Side chains at the interface of a minibinder and a bacterial carbohydrate-binding domain

We start with a minibinder of 93 residues that lays three strands and their neighbouring loops against its target, a bacterial carbohydrate-binding domain-containing protein.

The starting design: GNPRADLPAIIIVDLEFDKPTTATVEIKVETDKGTQIVTVTKPSDRYGAVIVIVAPNPKKVTVTVTDEDGNSATVTVETPKPLGLIVVVKVED

The target, possibly one domain of the full protein: MFERPEYVCYRAARPIVIDGRLDDPSWQGAPPVALCLADTGGTPRQATTCRLLWDESYLYVAFDCVDDDIWGITTERDRDIFNQEVVELFVDDDCDDYSYIEIEVSPLNAVLDLYMLNRGGVRRGLWDWNSSGLRTAVVVDGDPTRRGTLDRRWTVEIAVPMADFMTAPHLPPQAGDVWHVNLYRIDRGTAGDEYSAWSPPGKIDFHTPERFGRLVFSDRAV

This is the structural model for those sequences.
């Protein structure tokens, strides 16, 4: 009944500079995907667009997050911003629907990385696991005196070393390889919390590996 | 930080039991530099237990689990992936 969405992951012709600015030319060649509400699949109030690319060294992920609740962010200390929003990347590189890498990044570029074992709803996080060289960067465009609320956004660039995908059948990936992946956002706005996903779990529970989308690797360079 | 010094070959042994138990786990790892044997006695909760070890270049991993009732299971994985593997061992009455 449920069909996993697919994303064709093109190869970056040049390494992506991880600075939070989505201006590397290769990003323009990566198909955009919009996140939907995690429980219903509907349209979120706060739009998030994602793009993925790969090269021999990294999986690259970009999040472009609209945030019309900028008044709270721009007038508060960084600690409050940390409590407002997060983007999340989950990667099941051998499609076992059981084990996966979880990466979380906040607007303050606070990072959580761990290896998850989720068997039958029983979850164990391997807290001693760390990425071998995860790179993240965040740019927050939140000056309300220079822009209206529609100009506010924050962007995230993530580069995950290929060496972190320890169960992948091939490293670097080969054309046609498939990983199970999901992309998430939690928006904690004044209208309440909003949970978004690329591949909707059908419930407010991001730890639903049987509902991850299919990341299909392509050798086409962009 | 980095919890591993040089080689990132990670072996995750995920044990599954049908009841809380205490188990003896022998993990035999054959590498190009020789064989390691790790023996651990591990209490489980109602879901199991997880053991994580690091070994360079594992070629063959054999996990033998014996619970306190004498039930046992053995799983062998050969030609493992170069950076890591997960071995699931289910022990049932």
């Amino acid at each position: 009944m449920f069909e996993r969405p697919e994303y064709v992951c093109y190869r970056a012709a040049r390494p992506i500079v991880i600075d939070g600015r989505l201006d590397d030319p290769s990003w323009q060649g990566a198909p955009p995907v919009a996140l939907c509400l995690a429980d219903t699949g509907g349209t979120p109030r706060q739009a998030t667009t994602c793009r993925l690319l790969w090269d021999e060294s990294y999986l690259y992920v970009a999040f472009d997050c609209v945030d019309d609740d900028i008044w709270g962010i721009t007038t508060e200390r960084d600690r409050d911003i940390f409590n407002q929003e997060v983007v999340e990347l989950f990667v099941d590189d051998d499609c076992d629907d059981y084990s996966y890498i979880e990466i979380e990044v906040s607007p303050l570029n606070a990072v959580l990385d761990l290896y998850m074992l989720n068997r039958g709803g029983v979850r164990r996080g391997l807290w001693d696991w760390n990425s071998s060289g995860l790179r993240t960067a965040v740019v927050v465009d939140g000056d309300p005196t220079r822009r209206g609320t529609l100009d506010r956004r924050w962007t995230v660039e993530i580069a995950v070393p290929m060496a972190d995908f320890m169960t992948a059948p091939h490293l670097p990936p080969q054309a046609g390889d498939v990983w199970h992946v999901n992309l998430y956002r939690i928006d904690r706005g004044t209208a309440g919390d909003e949970y978004s996903a690329w591949s909707p779990p059908g419930k407010i529970d991001f730890h639903t590996p049987e509902r991850f989308g299919r990341l299909v690797f392509s050798d086409r360079a962009v | 930080g980095n919890p591993r010094a040089d080689l990132p070959a990670i072996i995750i042994v995920d044990l599954e039991f049908d009841k809380p138990t205490t188990a003896t786990v022998e993990i035999k790892v054959e590498t190009d530099k020789g064989t390691q044997i790790v023996t651990v006695t591990k209490p489980s909760d109602r879901y199991g237990a997880v053991i994580v070890i690091v070994a360079p270049n594992p070629k063959k991993v054999t996990v033998t689990v014996t619970d306190e009732d004498g039930n046992s299971a053995t799983v062998t994985v050969e030609t493992p992936k170069p950076l890591g593997l997960i071995v699931v061992v289910k022990v049932e009455d």

All structures and outcomes here come from computational prediction, and none is measured.

On the binder's first strand, I10 and I12 rest against the target's M166, while D14 and E16 form salt bridges with its R119. The fourth strand makes a backbone hydrogen bond from G48 to the target's R124, and the seventh brings I86 and V88 against the target's Y98. Just before that strand, a loop carrying K81 and L83 covers the target around M166 and T167. Each step alters the best design so far and is judged against it.

We begin with R4→Y, at a loop arginine that has no lasting contact with the target. Predicted affinity rises, and the substitution is carried forward. The tyrosine lies against the target's M162, A163 and L171, and the binder's P3 now meets the target's P172. An aromatic ring probably suits this nonpolar patch better than a charged side chain does.

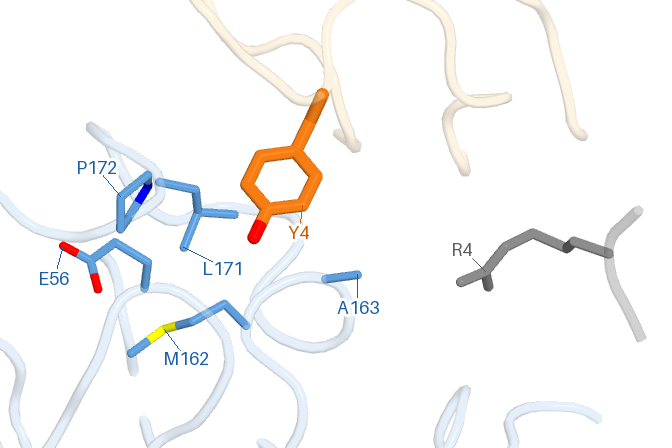
R4→Y, with the old side chain gray, the new one orange, and target residues E56, M162, A163, L171 and P172 blue. Throughout, dashed lines are the polar contacts of just the one model drawn; the discussion ignores those that don't recur across predictions.

Next is D14→E. This first-strand aspartate hydrogen-bonds to the target's Y98, touches L117 and pairs with R119. Predicted binding is greatly reduced. The variant cannot be placed reliably on the target, but since the charge is the same, the extra length is the likely problem.

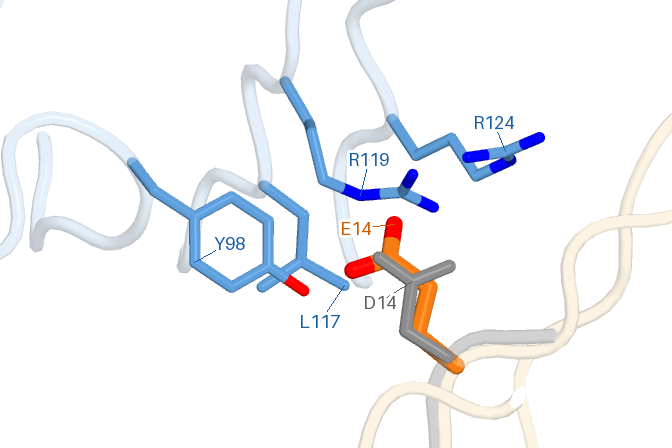
D14→E beside target residues Y98, L117, R119 and R124.

On the fourth strand, V50→N replaces a valine that sits against the target's L117, R124 and L126. Predicted affinity falls steeply, and no dependable binding arrangement emerges. A polar amide may be costly to bury beside leucines.

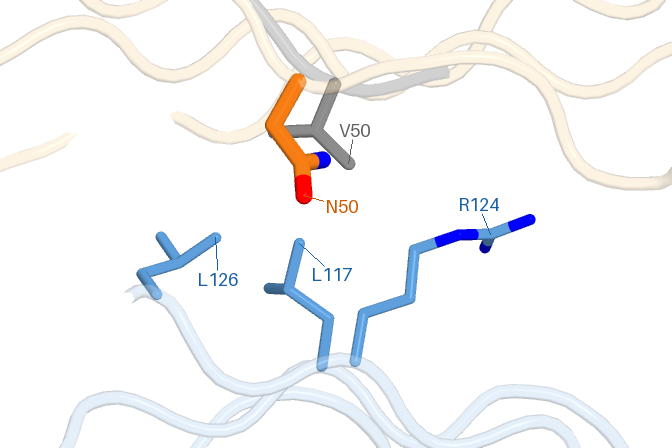
V50→N with target residues L117, R124 and L126.

N2→R changes a loop asparagine that only grazes the target's L171. Here predicted binding is reduced. The arginine finds no regular partner, and the binder's P3 loses the target's P172, so the long, charged side chain may unsettle this end of the chain.

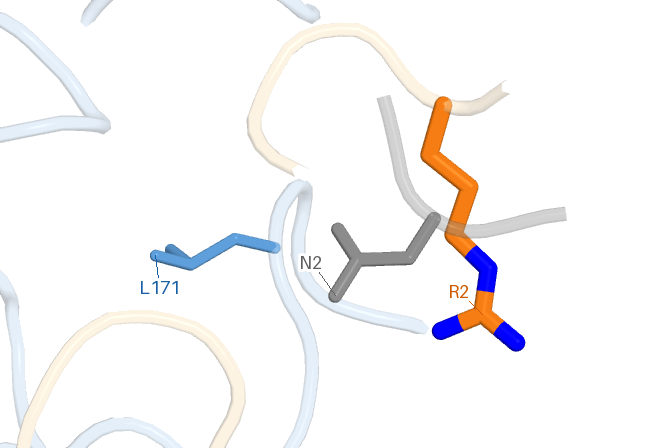
N2→R near the target's L171.

N2→H replaces the same asparagine, with its glancing contact to L171. Predicted binding is essentially unchanged, and N2 stays. Histidine brushes that leucine just as lightly, which suggests that the position contributes little directly.

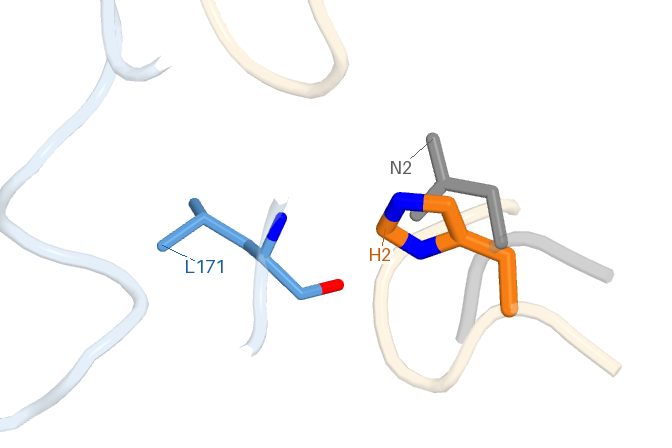
N2→H near the target's L171.

With D14→Q we return to the aspartate that engages the target's Y98, L117 and R119. The result is a large fall in predicted affinity. Glutamine only skims Y98 and L117, and both the hydrogen bond and the salt bridge are gone. Taken with the glutamate result, this suggests that the site needs a side chain both short and acidic.

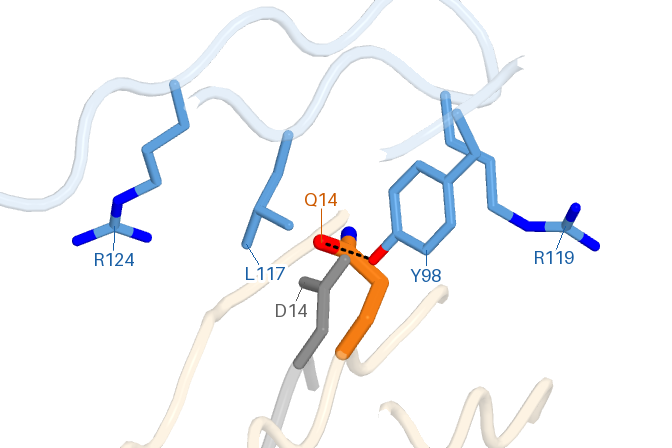
D14→Q among target residues Y98, L117, R119 and R124.

The next step combines two loop substitutions, Y4→F + P80→D. The tyrosine touches the target's M162, A163 and L171, while the proline has no persistent contact. Predicted binding is improved, and both are kept. F4 holds on to A163 and L171, and D80 finds no steady partner. Elsewhere, the binder's Y47 gains the target's V122, and its P82 gains H170. The tyrosine hydroxyl looks dispensable, but we cannot say which substitution brings the gain.

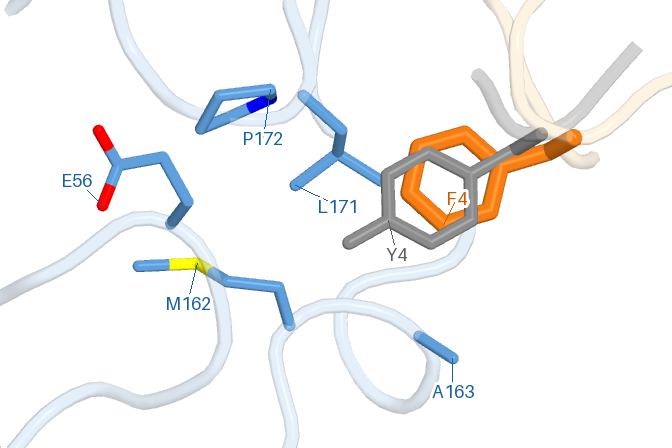
Y4→F with target residues E56, M162, A163, L171 and P172.

Now consider V52→A + P82→D. The fourth-strand valine is in marginal contact with the target's L126, and the loop proline rests on H170 and L171. Predicted affinity falls sharply. With no trustworthy model of the complex, we can only suspect that a charge fits poorly in the proline's place; either substitution could be responsible.

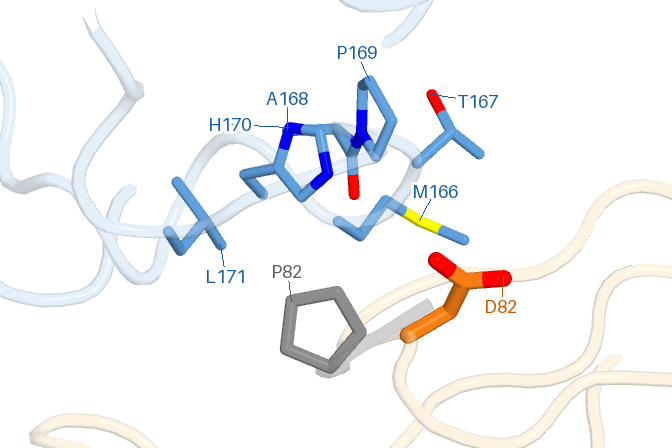
P82→D beside the target loop from M166 to L171.

P82→W changes only that proline, the partner of the target's H170 and L171. Predicted binding is much reduced. Despite its size, tryptophan makes no lasting contact, and the binder's Y47 and L83 lose the target's V122 and L171, respectively. The proline may be shaping the loop as well as touching the target.

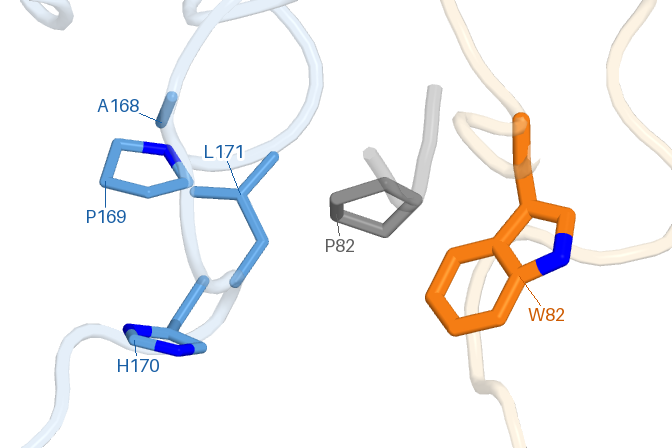
P82→W with target residues A168, P169, H170 and L171.

One residue earlier, K81→R replaces a lysine that forms a salt bridge with the target's D94 and lies along T167, hydrogen-bonding to its backbone. Predicted affinity falls. Arginine keeps all these interactions, so its own contacts do not explain the result. The binder's P82 does lose the target's H170, perhaps because the bulkier group shifts the loop.

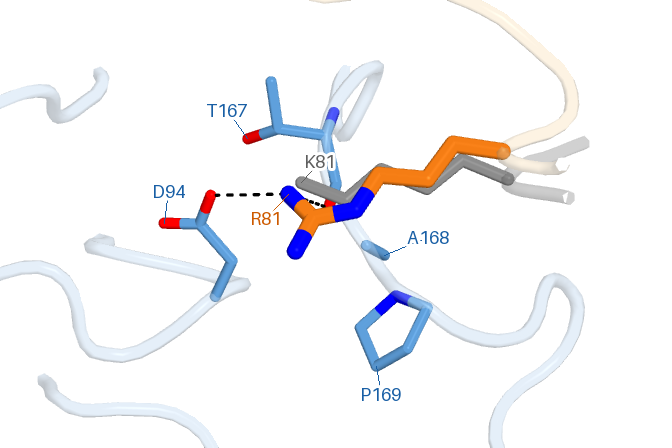
K81→R near target residues D94, T167, A168 and P169.

Back on the first strand, I12→R exchanges an isoleucine nestled among the target's Y115, L126 and M166. Predicted binding is severely reduced, and the binder's position becomes uncertain. The likely cause is a long, charged side chain forced into a hydrophobic cluster.

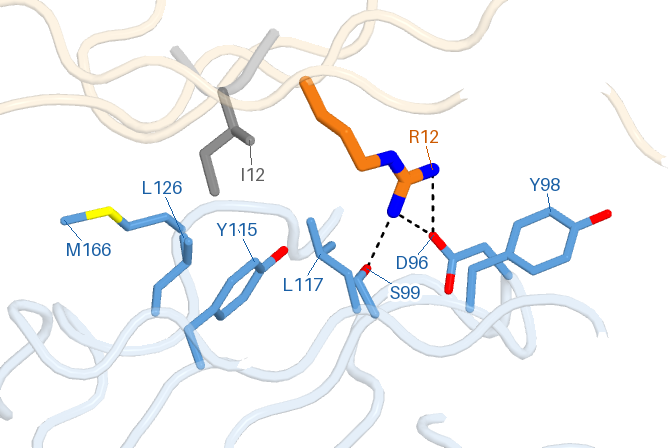
I12→R with target residues including Y115, L117, L126 and M166.

On the seventh strand, I86→K replaces an isoleucine that contacts the target's Y98, Y115 and T167. Predicted affinity falls a long way. The lysine does make salt bridges with the target's D94 and D96 and a hydrogen bond to S99, but it leaves both tyrosines, and the binder's P82 comes off H170 and L171. The new polar contacts apparently cannot repay the lost packing.

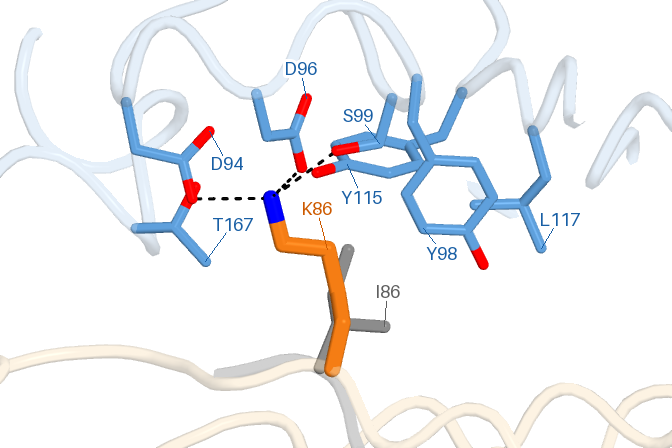
I86→K with target residues including D94, D96, Y98, S99 and Y115.

P82→V puts a small hydrophobic residue in place of the proline against the target's H170 and L171. This leaves predicted binding strongly reduced. Valine, like tryptophan, holds no stable contact. Hydrophobicity seems insufficient here, and proline's constraint on the backbone is probably what counts.

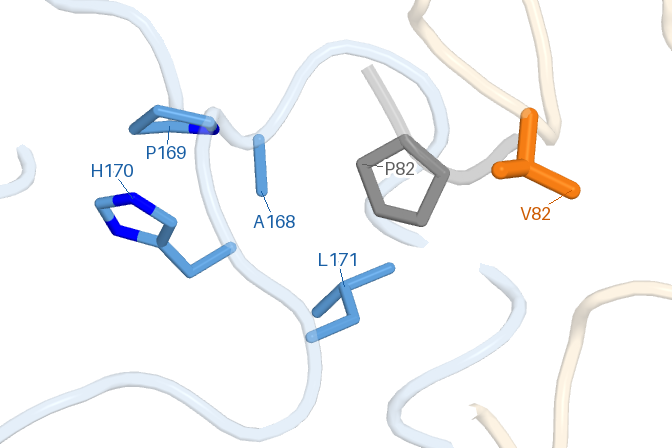
P82→V beside target residues A168, P169, H170 and L171.

In the same loop, L83→M alters a leucine lying on the target's A163, M166 and L171. Predicted binding is about the same, so leucine remains. Methionine reaches the same residues and appears to be a fair nonpolar stand-in, although the binder's P82 loses the target's H170.

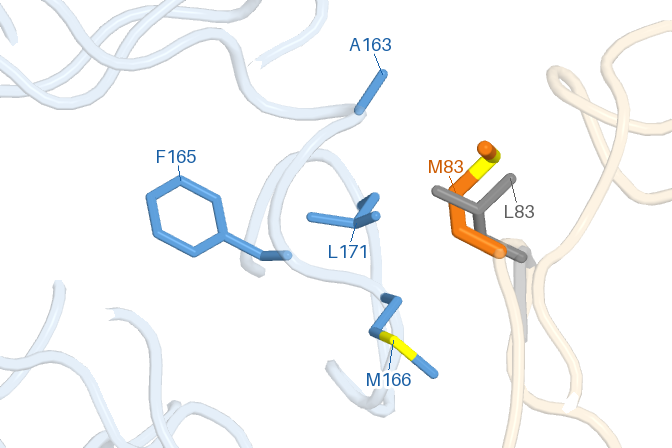
L83→M with target residues A163, F165, M166 and L171.

V50→A trims the fourth-strand valine, which at this point touches the target's L117 and R124. Predicted affinity rises, making this the best design so far. Alanine itself has no steady contact, but the target's R124 trades its salt bridge with the binder's D45 for one with D14 and settles against Y47. The binder's F4 also gains the target's P172. A smaller side chain may give R124 room to move, without the polar group that asparagine brought.

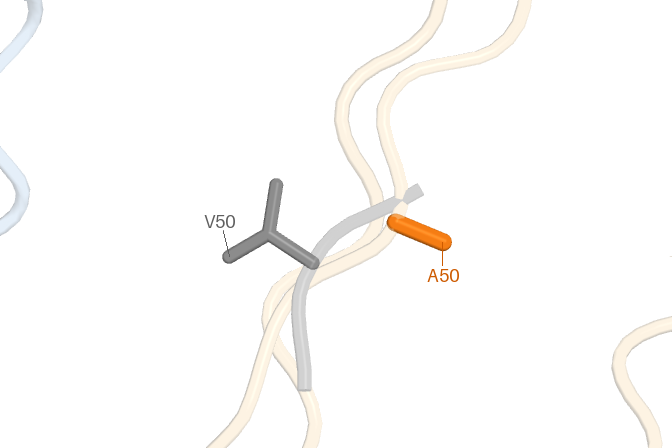
V50→A, with no target residue near enough to be drawn.

L83→W puts a large ring where leucine meets the target's A163, M166 and L171. Predicted binding is reduced. Tryptophan gives up A163, adds H170 and hydrogen-bonds to the backbone of A168. Farther off, the target's R124 leaves the binder's D14 and Y47 for D45, and the binder's A49 loses the target's L126. The bulk may be shifting how the whole binder sits.

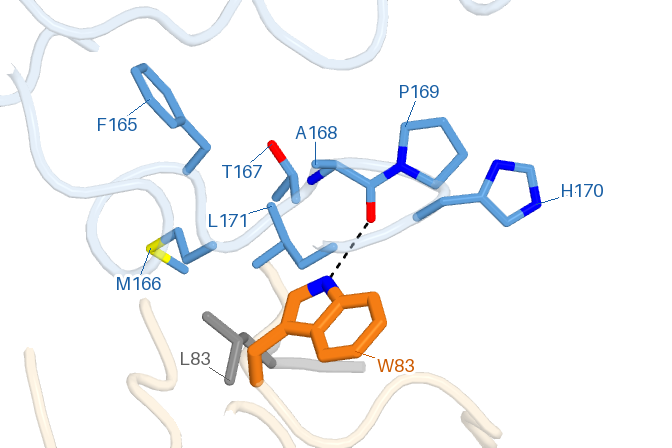
L83→W along target residues F165 to L171.

L83→T places a small polar residue at that leucine's site on A163, M166 and L171. Predicted affinity falls heavily. Threonine keeps the target's M166 and L171 but misses A163, and the distant contacts change just as they did with tryptophan. It is probably too short and too polar to fill this space.

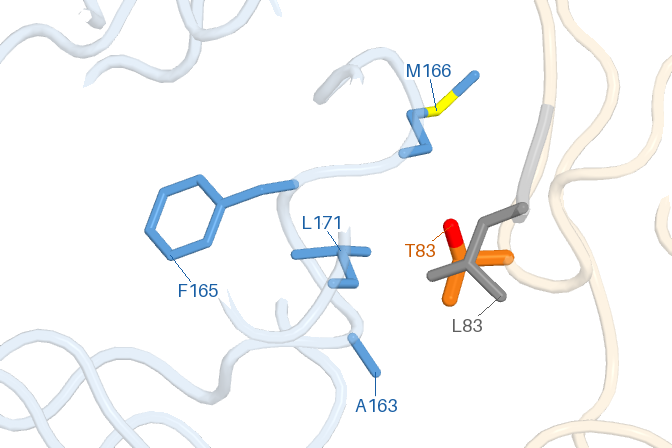
L83→T with target residues A163, F165, M166 and L171.

The best design overall carries R4→F + V50→A + P80→D relative to the start, and its predicted binding is greatly improved.

Its sequence: GNPFADLPAIIIVDLEFDKPTTATVEIKVETDKGTQIVTVTKPSDRYGAAIVIVAPNPKKVTVTVTDEDGNSATVTVETDKPLGLIVVVKVED

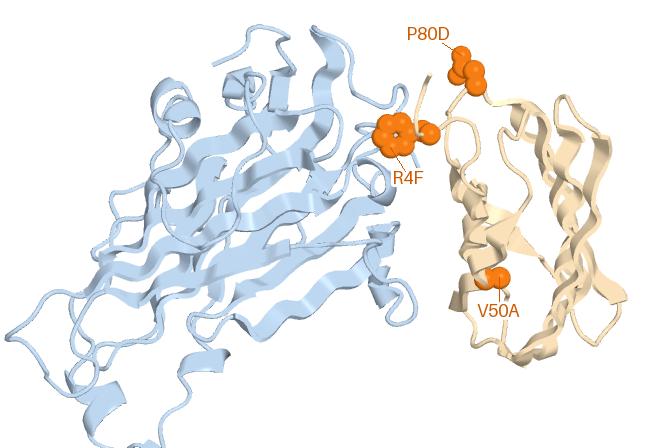
The final complex, with the target pale blue, the binder pale orange, and the side chains that differ from the start as orange spheres.

So what does this target want from a binder? The predictions favor a hydrophobic centre, with the binder's I12 and I86 against the target's Y115 and its neighbours, and an aromatic ring at position 4 on the patch around the target's A163 and L171. They favor particular charges around that centre: aspartate at binder position 14, facing the target's Y98, R119 and R124, and lysine at 81, facing D94. The binder's loop does best with proline at 82 and a medium-sized nonpolar residue, leucine or methionine, at 83, while position 50 does best small and nonpolar.

The predictions argue against positive charge at 2, 12 or 86, a polar amide at 50, replacing the proline at 82, and either a bulky ring or a short polar group at 83. At 14 and 81, even a substitution that preserves the charge lowers predicted affinity, so the length and shape of the side chain appear to matter too.